The target was a putative peptidoglycan binding domain-containing protein from Lentzea, taken as the sequence: MTDDWGDEGELSRSTFPNSSATGIWQKVLYADGYLTVNDIDCRFGPGTESATIRWQAARGLGDDGRVGPLTFGRADNQLRATSDPEIFRYDGTNHDEYFLRVNGRYELFPGHVAYYRSISSAC

The starting design was a 69-residue minibinder with the sequence: RKAQDEFMILLMHSYRAVVARLQELRGGSPAVLREAQAIAARFVGQFDPKRTTLDEMRAEVRAHMRSLQ

Structure prediction before any mutation:
């Protein structure tokens, strides 16, 4: 998952629903108060879809529960640089969430690159 | 916010190093990766800058690294 969130396709219950990229999106939903920490499971199920719909509606986006370029791009625009070029902060409504980006690739957890096409064994 | 950033920067890089050390010692199998991620997730979620000092966090990371050897 590169530095342009949403440019590799759509996340939904039917497209890449079991992926570490879904985990990145779930961290955004958690930061904005639509999911709990236990909901960050890299599986785009009905709970993640419902949270996505509410997230989109609150921001005036098409609220279809599908994370395409417009939805993911809105979240990407909210990332803030820190003093470390590999660490970015998402200033969520409920939580600040920190993302590690190494060699241009976002990691779901330290050492685990996020992908659309696979879930890592660690999530 | 700046102090929170500095804390989280150190924490995330420290646990990336723990993960790398675990993989060096025990291999990169899916089971080892799950263990490493669980460790990182627990400590990243547990170390709140409002509740844990940098020295406390450093001590935990050092203890963890020692336990791997």
């Amino acid at each position: 998952m590169t530095d342009d969130w949403g440019d590799e396709g759509e996340l939904s219950r039917s497209t890449f629903p079991n992926s570490s990229a879904t985990g990145i999106w779930q961290k955004v939903l958690y930061a904005d108060g639509y999911l709990t920490v236990n909901d960050i499971d890299c599986r785009f199920g009905p709970g993640t879809e419902s949270a996505t719909i509410r997230w989109q509606a609150a921001r005036g986006l098409g609220d279809d529960g599908r994370v395409g370029p417009l939805t993911f791009g809105r979240a990407d625009n909210q990332l803030r640089a820190t003093s470390d070029p590999e660490i970015f902060r998402y200033d969520g409504t409920n939580h600040d969430e920190y993302f590690l980006r190494v060699n241009g690739r976002y990691e779901l957890f330290p050492g685990h690159v996020a992908y659309y096409r696979s879930i890592s064994s660690a999530c | 916010r700046k102090a929170q950033d500095e804390f989280m920067i150190l924490l995330m890089h420290s646990y990336r190093a723990v993960v790398a050390r675990l993989q060096e010692l025990r291999g990169g199998s899916p089971a080892v990766l799950r263990e490493a991620q669980a460790i990182a997730a627990r400590f990243v979620g547990q170390f709140d800058p409002k509740r844990t000092t940098l020295d406390e966090m450093r001590a935990e990371v050092r203890a963890h690294m020692r336990s791997l050897q």

The site combined hydrophobic residues on the target's strands (I87, Y98, L100) with charged neighbours (R89, D96) and loops bearing D84, E86, F109 and P110. The binder met it mainly through helix 1. Below, residues numbered above 69 are the target's and the rest are the binder's. All structures and outcomes were computed predictions, and nothing was measured in the laboratory. Each trial began from the best design so far, termed the template.

The first trial, R51K, seemed to leave predicted affinity about where it was. Neither arginine nor lysine at this loop position made steady contact with the target, and the charge was conserved. The template was unchanged.

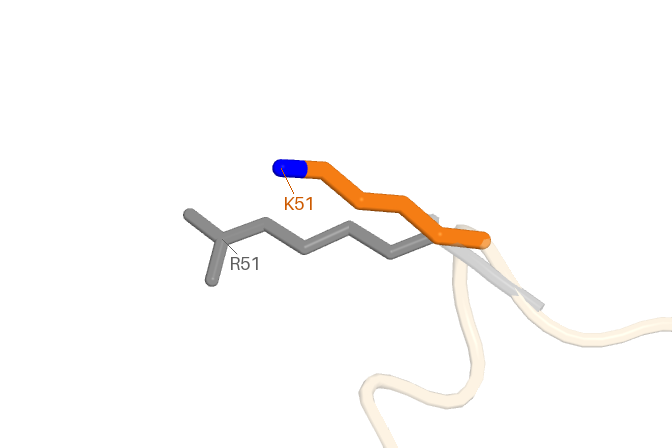
R51K is shown with no target residue near enough to draw; in close-ups the old side chain is gray, the new one orange and target residues blue. Dashes in these pictures mark polar contacts in a single prediction; the text follows the consensus of the predictions, so the two can differ.

R1S, when placed in the template, shifted predicted binding favorably. The N-terminal arginine had formed salt bridges with target D91 and D96, but also lay against the like-charged R89. Serine made no lasting contact, and binder R34 left target A122. Relief of repulsion may have outweighed the lost salt bridges. R1S was carried forward.

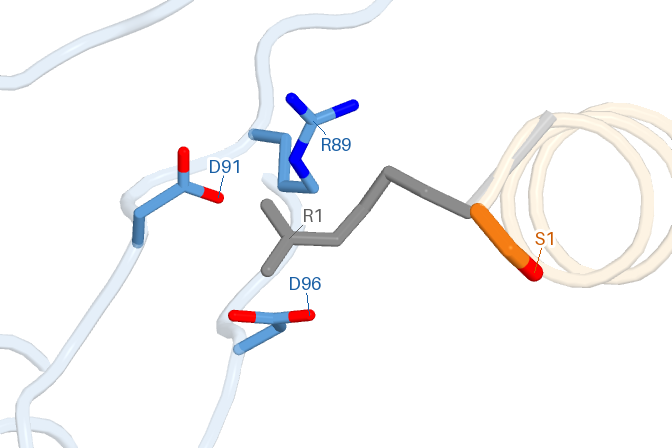
R1S is shown with target R89, D91 and D96.

Evaluating R16D with Q37E suggested far poorer predicted binding. In helix 1, R16 had rested on target L100, V102 and P110 and paired with E107, while Q37 in helix 2 had hydrogen-bonded to S121. The variant could not be placed reliably. Two new carboxylates were plausibly unwelcome on an acidic target, although their effects were not separated.

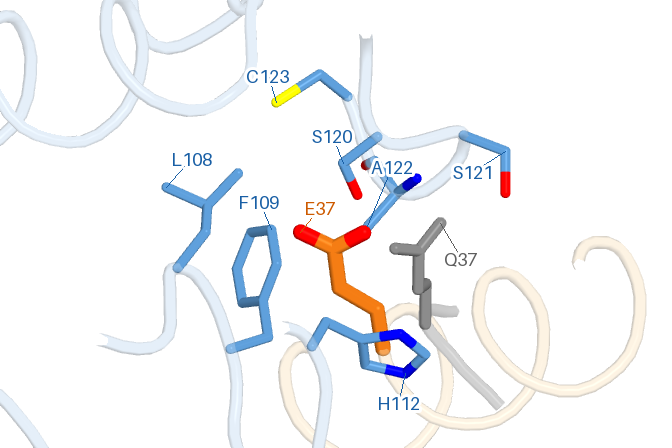
Q37E is overlaid on the template's pose near target H112, S120, S121 and A122.

Against the target, the variant combining H13N and R51K was predicted to outperform the template. In helix 1, asparagine kept the histidine's hydrogen bond to target D84 but gave up its contact with E86. The binder shifted, and its R16 gained a salt bridge to E86 while leaving V102; M12 lost contact with Y98 and F99. Since K51 remained off the interface and had been neutral alone, H13N was the likelier cause, perhaps by making room at E86. Both substitutions were retained.

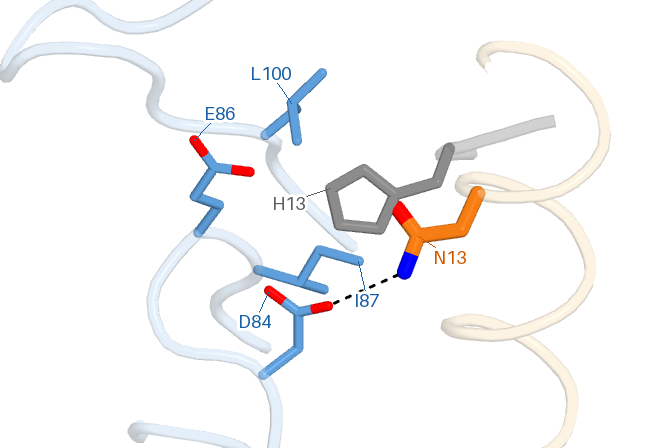
H13N is shown with target D84, E86, I87 and L100.

In the model, D5G rendered the binder far less sticky toward the target. This helix 1 aspartate had formed a salt bridge with target R89, hydrogen-bonded to Y98 and touched T82. Glycine, which yielded no dependable pose, removed the side chain and may also have loosened the helix.

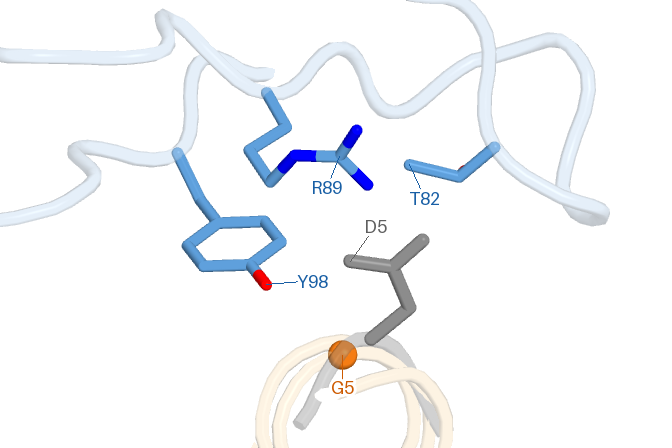
D5G is overlaid on the template's pose beside target T82, R89 and Y98.

Modelled next was I9S with Y15S, both in helix 1, and the pair appeared to impair binding greatly. I9 had lain against target D84 and I87; in a shifted pose, serine hydrogen-bonded to D84 but no longer reached I87. S15 still touched P110, as the tyrosine had. The new hydrogen bond probably could not repay the nonpolar surface lost at one or both positions.

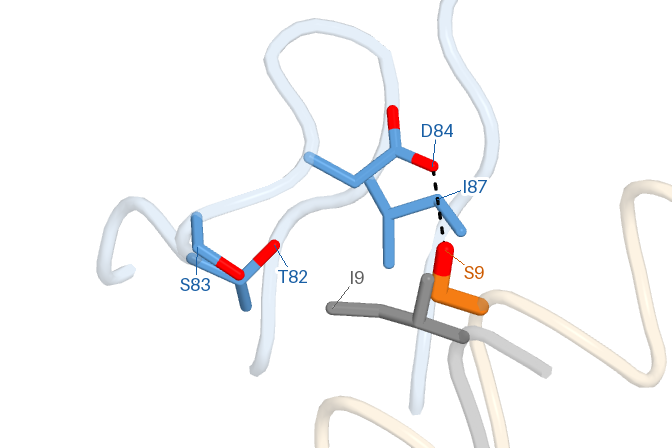
I9S is shown with target T82, S83, D84 and I87.

I9R together with R16Y seemed to leave predicted affinity far lower, with no clear binding arrangement. The former put a charge where isoleucine had met target I87, and the latter removed the cation paired with E86. Either could have accounted for the loss.

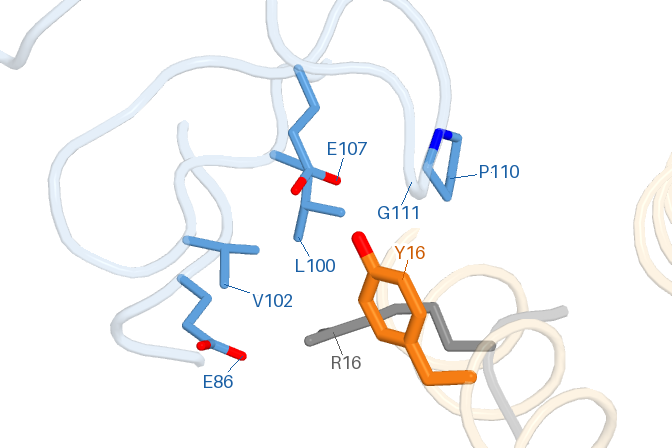
R16Y is overlaid on the template's pose near target E86, L100, E107 and P110.

V61T and A63E, introduced together, shifted modelled binding favorably. Neither helix 3 position engaged the target steadily before or after. The pose nevertheless moved, bringing binder M8 onto target Y115 and M12 onto Y98 and F109, while Q37 lost a hydrogen bond to H112. This hydrophobic packing may have supplied the gain, but the contacts did not explain how the substitutions produced it. Both entered the template.

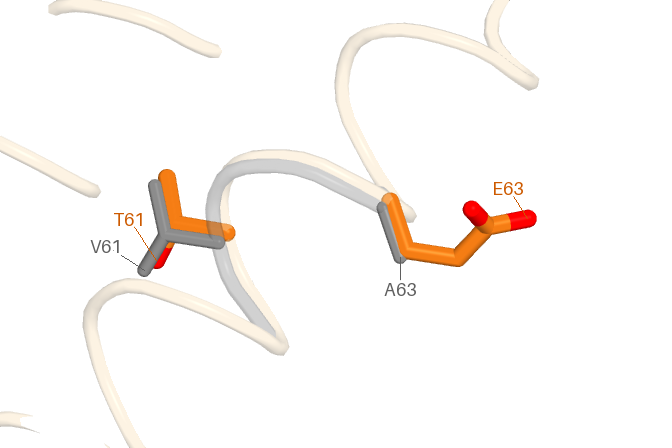
V61T and A63E are shown with the earlier binder laid onto the new pose and no target residue near enough to draw.

Assessment of M8E with M12R suggested much poorer computed binding. These helix 1 methionines had covered the hydrophobic centre of the site, M8 on target Y98 and Y115, and M12 on I87, Y98, L100 and F109. No reliable pose emerged, consistent with the cost of burying charge at either position.

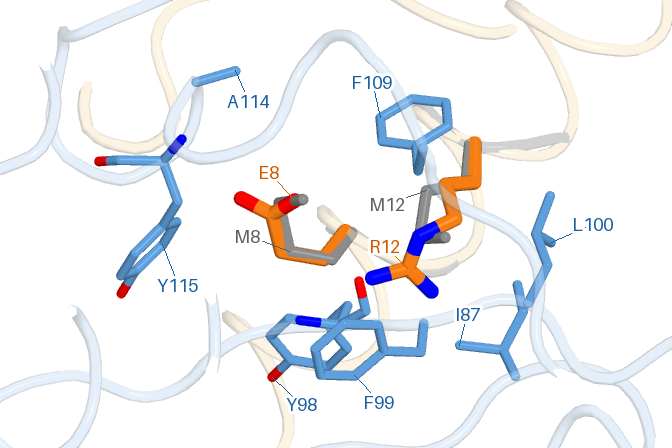
M8E and M12R are overlaid on the template's pose among target I87, Y98, L100, F109 and Y115.

The D5N variant was predicted to perform far worse than the template. Asparagine resembles aspartate in size and can still form hydrogen bonds, yet the binder could no longer be positioned with confidence. Taken with D5G, this implied that the negative charge facing target R89 mattered, beyond any fit against T82 and Y98.

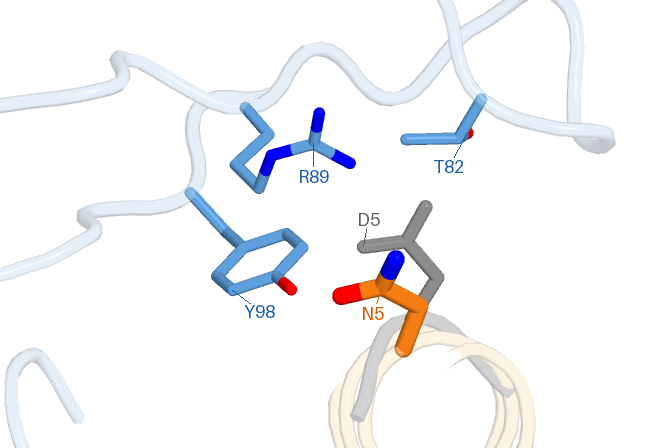
D5N is overlaid on the template's pose beside target T82, R89 and Y98.

M12D with K50W made the modelled binder adhere far less well, and its placement became uncertain. K50, in a loop, had no steady partner on the target. Suspicion therefore fell on the carboxylate introduced among target I87, Y98, L100 and F109, although an effect of the tryptophan could not be excluded.

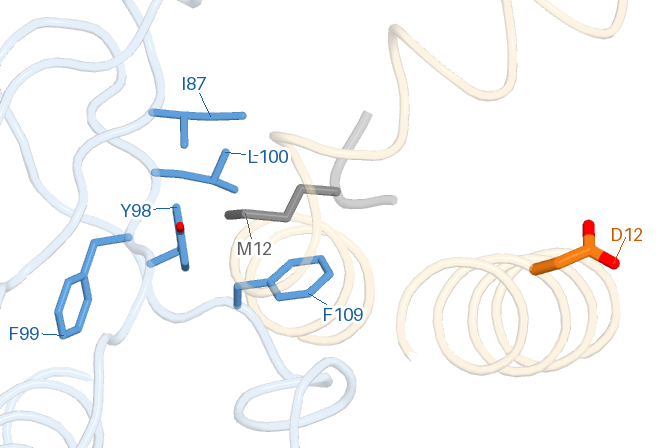
M12D is overlaid on the template's pose among target I87, Y98, L100 and F109.

The next trial modelled Q4H with D5N, which appeared to impair binding severely and gave no trustworthy pose. In helix 1, Q4 had hydrogen-bonded to target D96 and Y98 and leaned on Y115. Histidine evidently did not compensate for the missing salt bridge to R89, but its own effect was obscured because D5N alone had been so damaging.

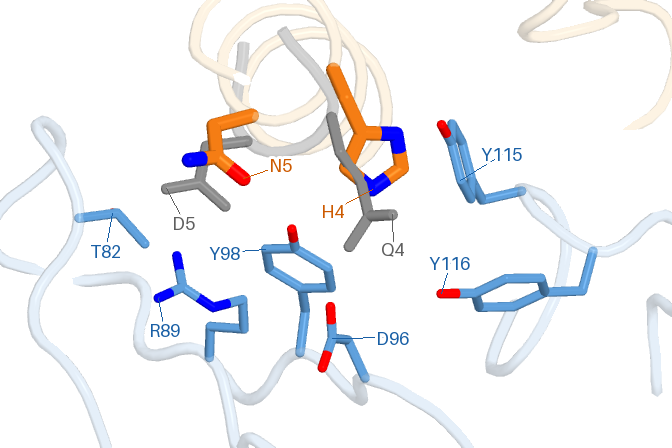
Q4H and D5N are overlaid on the template's pose near target R89, D96, Y98 and Y115.

Q4I seemed to leave computed affinity lower, though less drastically. Isoleucine could not form the glutamine's hydrogen bonds to target D96 and Y98, and only grazed the latter. As the binder shifted, M8 left Y115, and M12 and Y15 left F109. New contacts, including a hydrogen bond from binder E6 to target S83, apparently did not make up the difference.

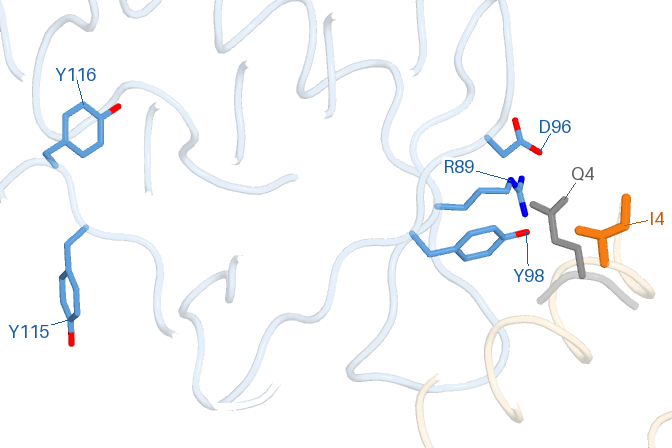
Q4I is shown with target R89, D96, Y98 and Y115.

M8A and P49H, when placed in the template, shifted predicted binding very unfavorably. Both M8 and the loop residue P49 had contacted target Y115, whereas alanine reached only Y98 and histidine had no steady partner. In the altered pose, binder Q4 also lost Y98 and M12 lost F109, despite gains elsewhere. Uncovering Y115 was a plausible cause, to which either substitution could have contributed.

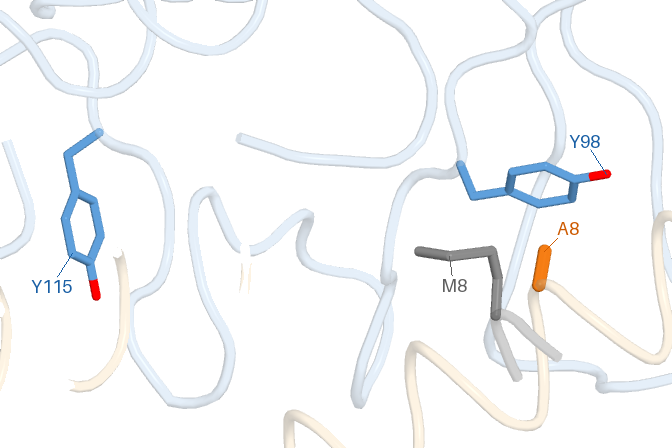
M8A is shown with target Y98 and Y115.

Evaluating M8F with G45W suggested far weaker predicted binding. Phenylalanine kept the contact with target Y98 but lost Y115. In helix 2, G45 had only brushed I119, and tryptophan instead lay against F109. A rigid ring may have bridged the two tyrosines less well than flexible methionine, or the bulky tryptophan may have been costly; the trial did not distinguish these.

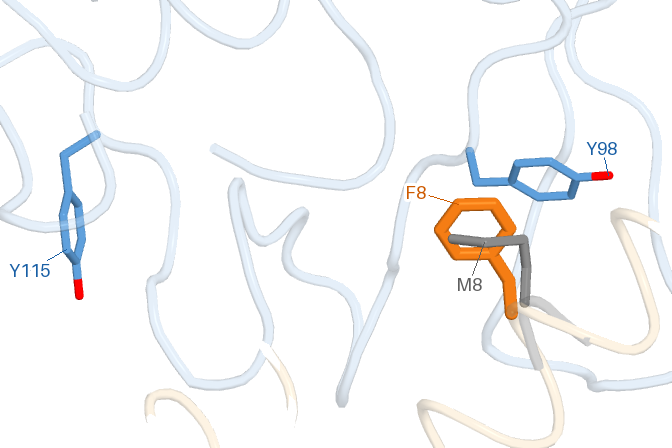
M8F is shown with target Y98 and Y115.

Against the target, the R16I variant performed far worse than the template in the prediction. Isoleucine retained contact with target L100 and added P110, but the salt bridge to E86 was gone, and the shifted pose drew binder M8 and P49 off Y115. Nonpolar contact alone thus seemed insufficient here, in keeping with the paired trials containing R16D and R16Y.

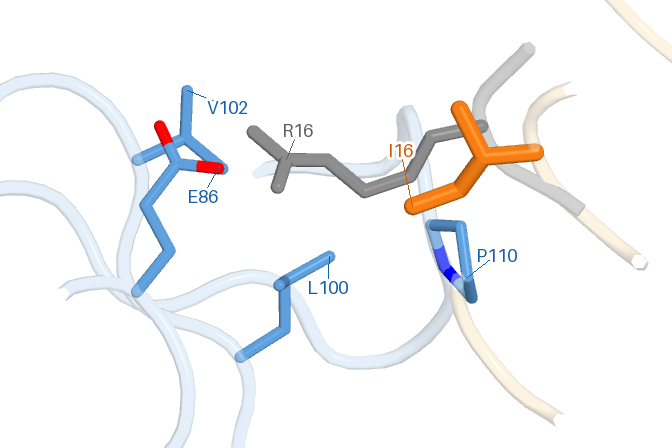
R16I is shown with target E86, L100, V102 and P110.

As computed, I9A with Y15F rendered the binder far less sticky, and no pose was well supported. Alanine shortened the side chain that had met target D84 and I87, while phenylalanine removed only the hydroxyl from the ring lying on F109 and P110. I9A was the larger chemical change, but neither position was ever varied alone.

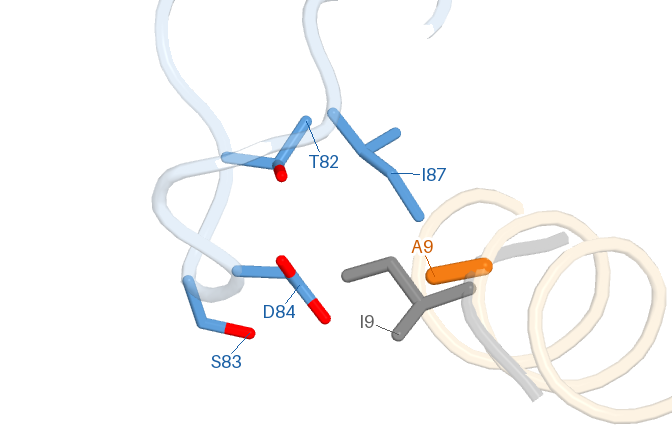
I9A is overlaid on the template's pose beside target T82, S83, D84 and I87.

When M12S was modelled, it appeared to impair binding greatly. Of the methionine's target partners, I87, Y98, L100 and F109, serine kept only F109. The binder moved, its Q4 losing the hydrogen bonds to D96 and Y98 and its M8 losing Y115. A long nonpolar side chain at position 12 therefore seemed to seat the neighbouring helix turns as well.

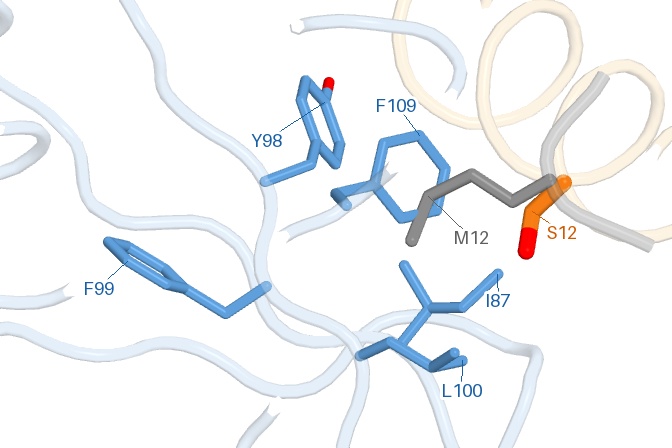
M12S is shown with target I87, Y98, F99, L100 and F109.

The best design overall carried R1S, H13N, R51K, V61T and A63E. It was predicted to bind far better than the starting design, through a confidently modelled interface, and had the sequence: SKAQDEFMILLMNSYRAVVARLQELRGGSPAVLREAQAIAARFVGQFDPKKTTLDEMRAETREHMRSLQ

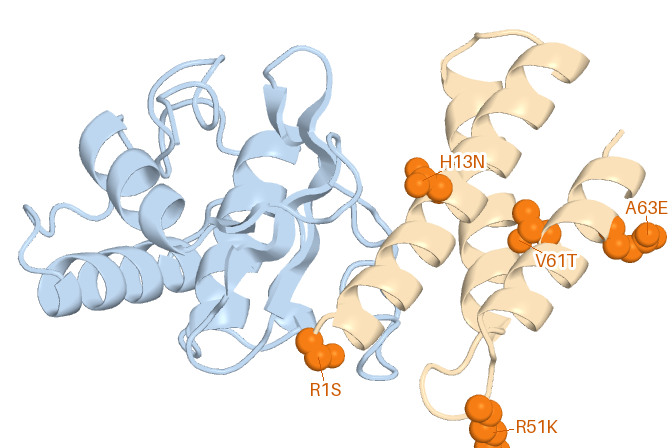
The final complex is shown with the target pale blue, the binder pale orange and the side chains that differ from the start as orange spheres.

Overall, the predictions favored a helix with a hydrophobic middle and a complementary charge toward each end. Binder M12 supplied a long nonpolar side chain over target I87, Y98, L100 and F109. Around it, M8 spanned Y98 and Y115, I9 met I87, Y15 lay on F109 and P110, and P49 touched Y115, although support for these came only from paired substitutions. At one end, the preferred residues were an acid at position 5 for target R89 and a hydrogen-bonding glutamine at position 4 for D96 and Y98. At the other, they were arginine at position 16 for E86 and asparagine at position 13 for D84. Serine was preferred to arginine at position 1, near R89, and T61 with E63 seemed to help indirectly. The predictions disfavored removing the charge of D5 or R16, making position 4 nonpolar, and shrinking or charging the hydrophobic side chains between them.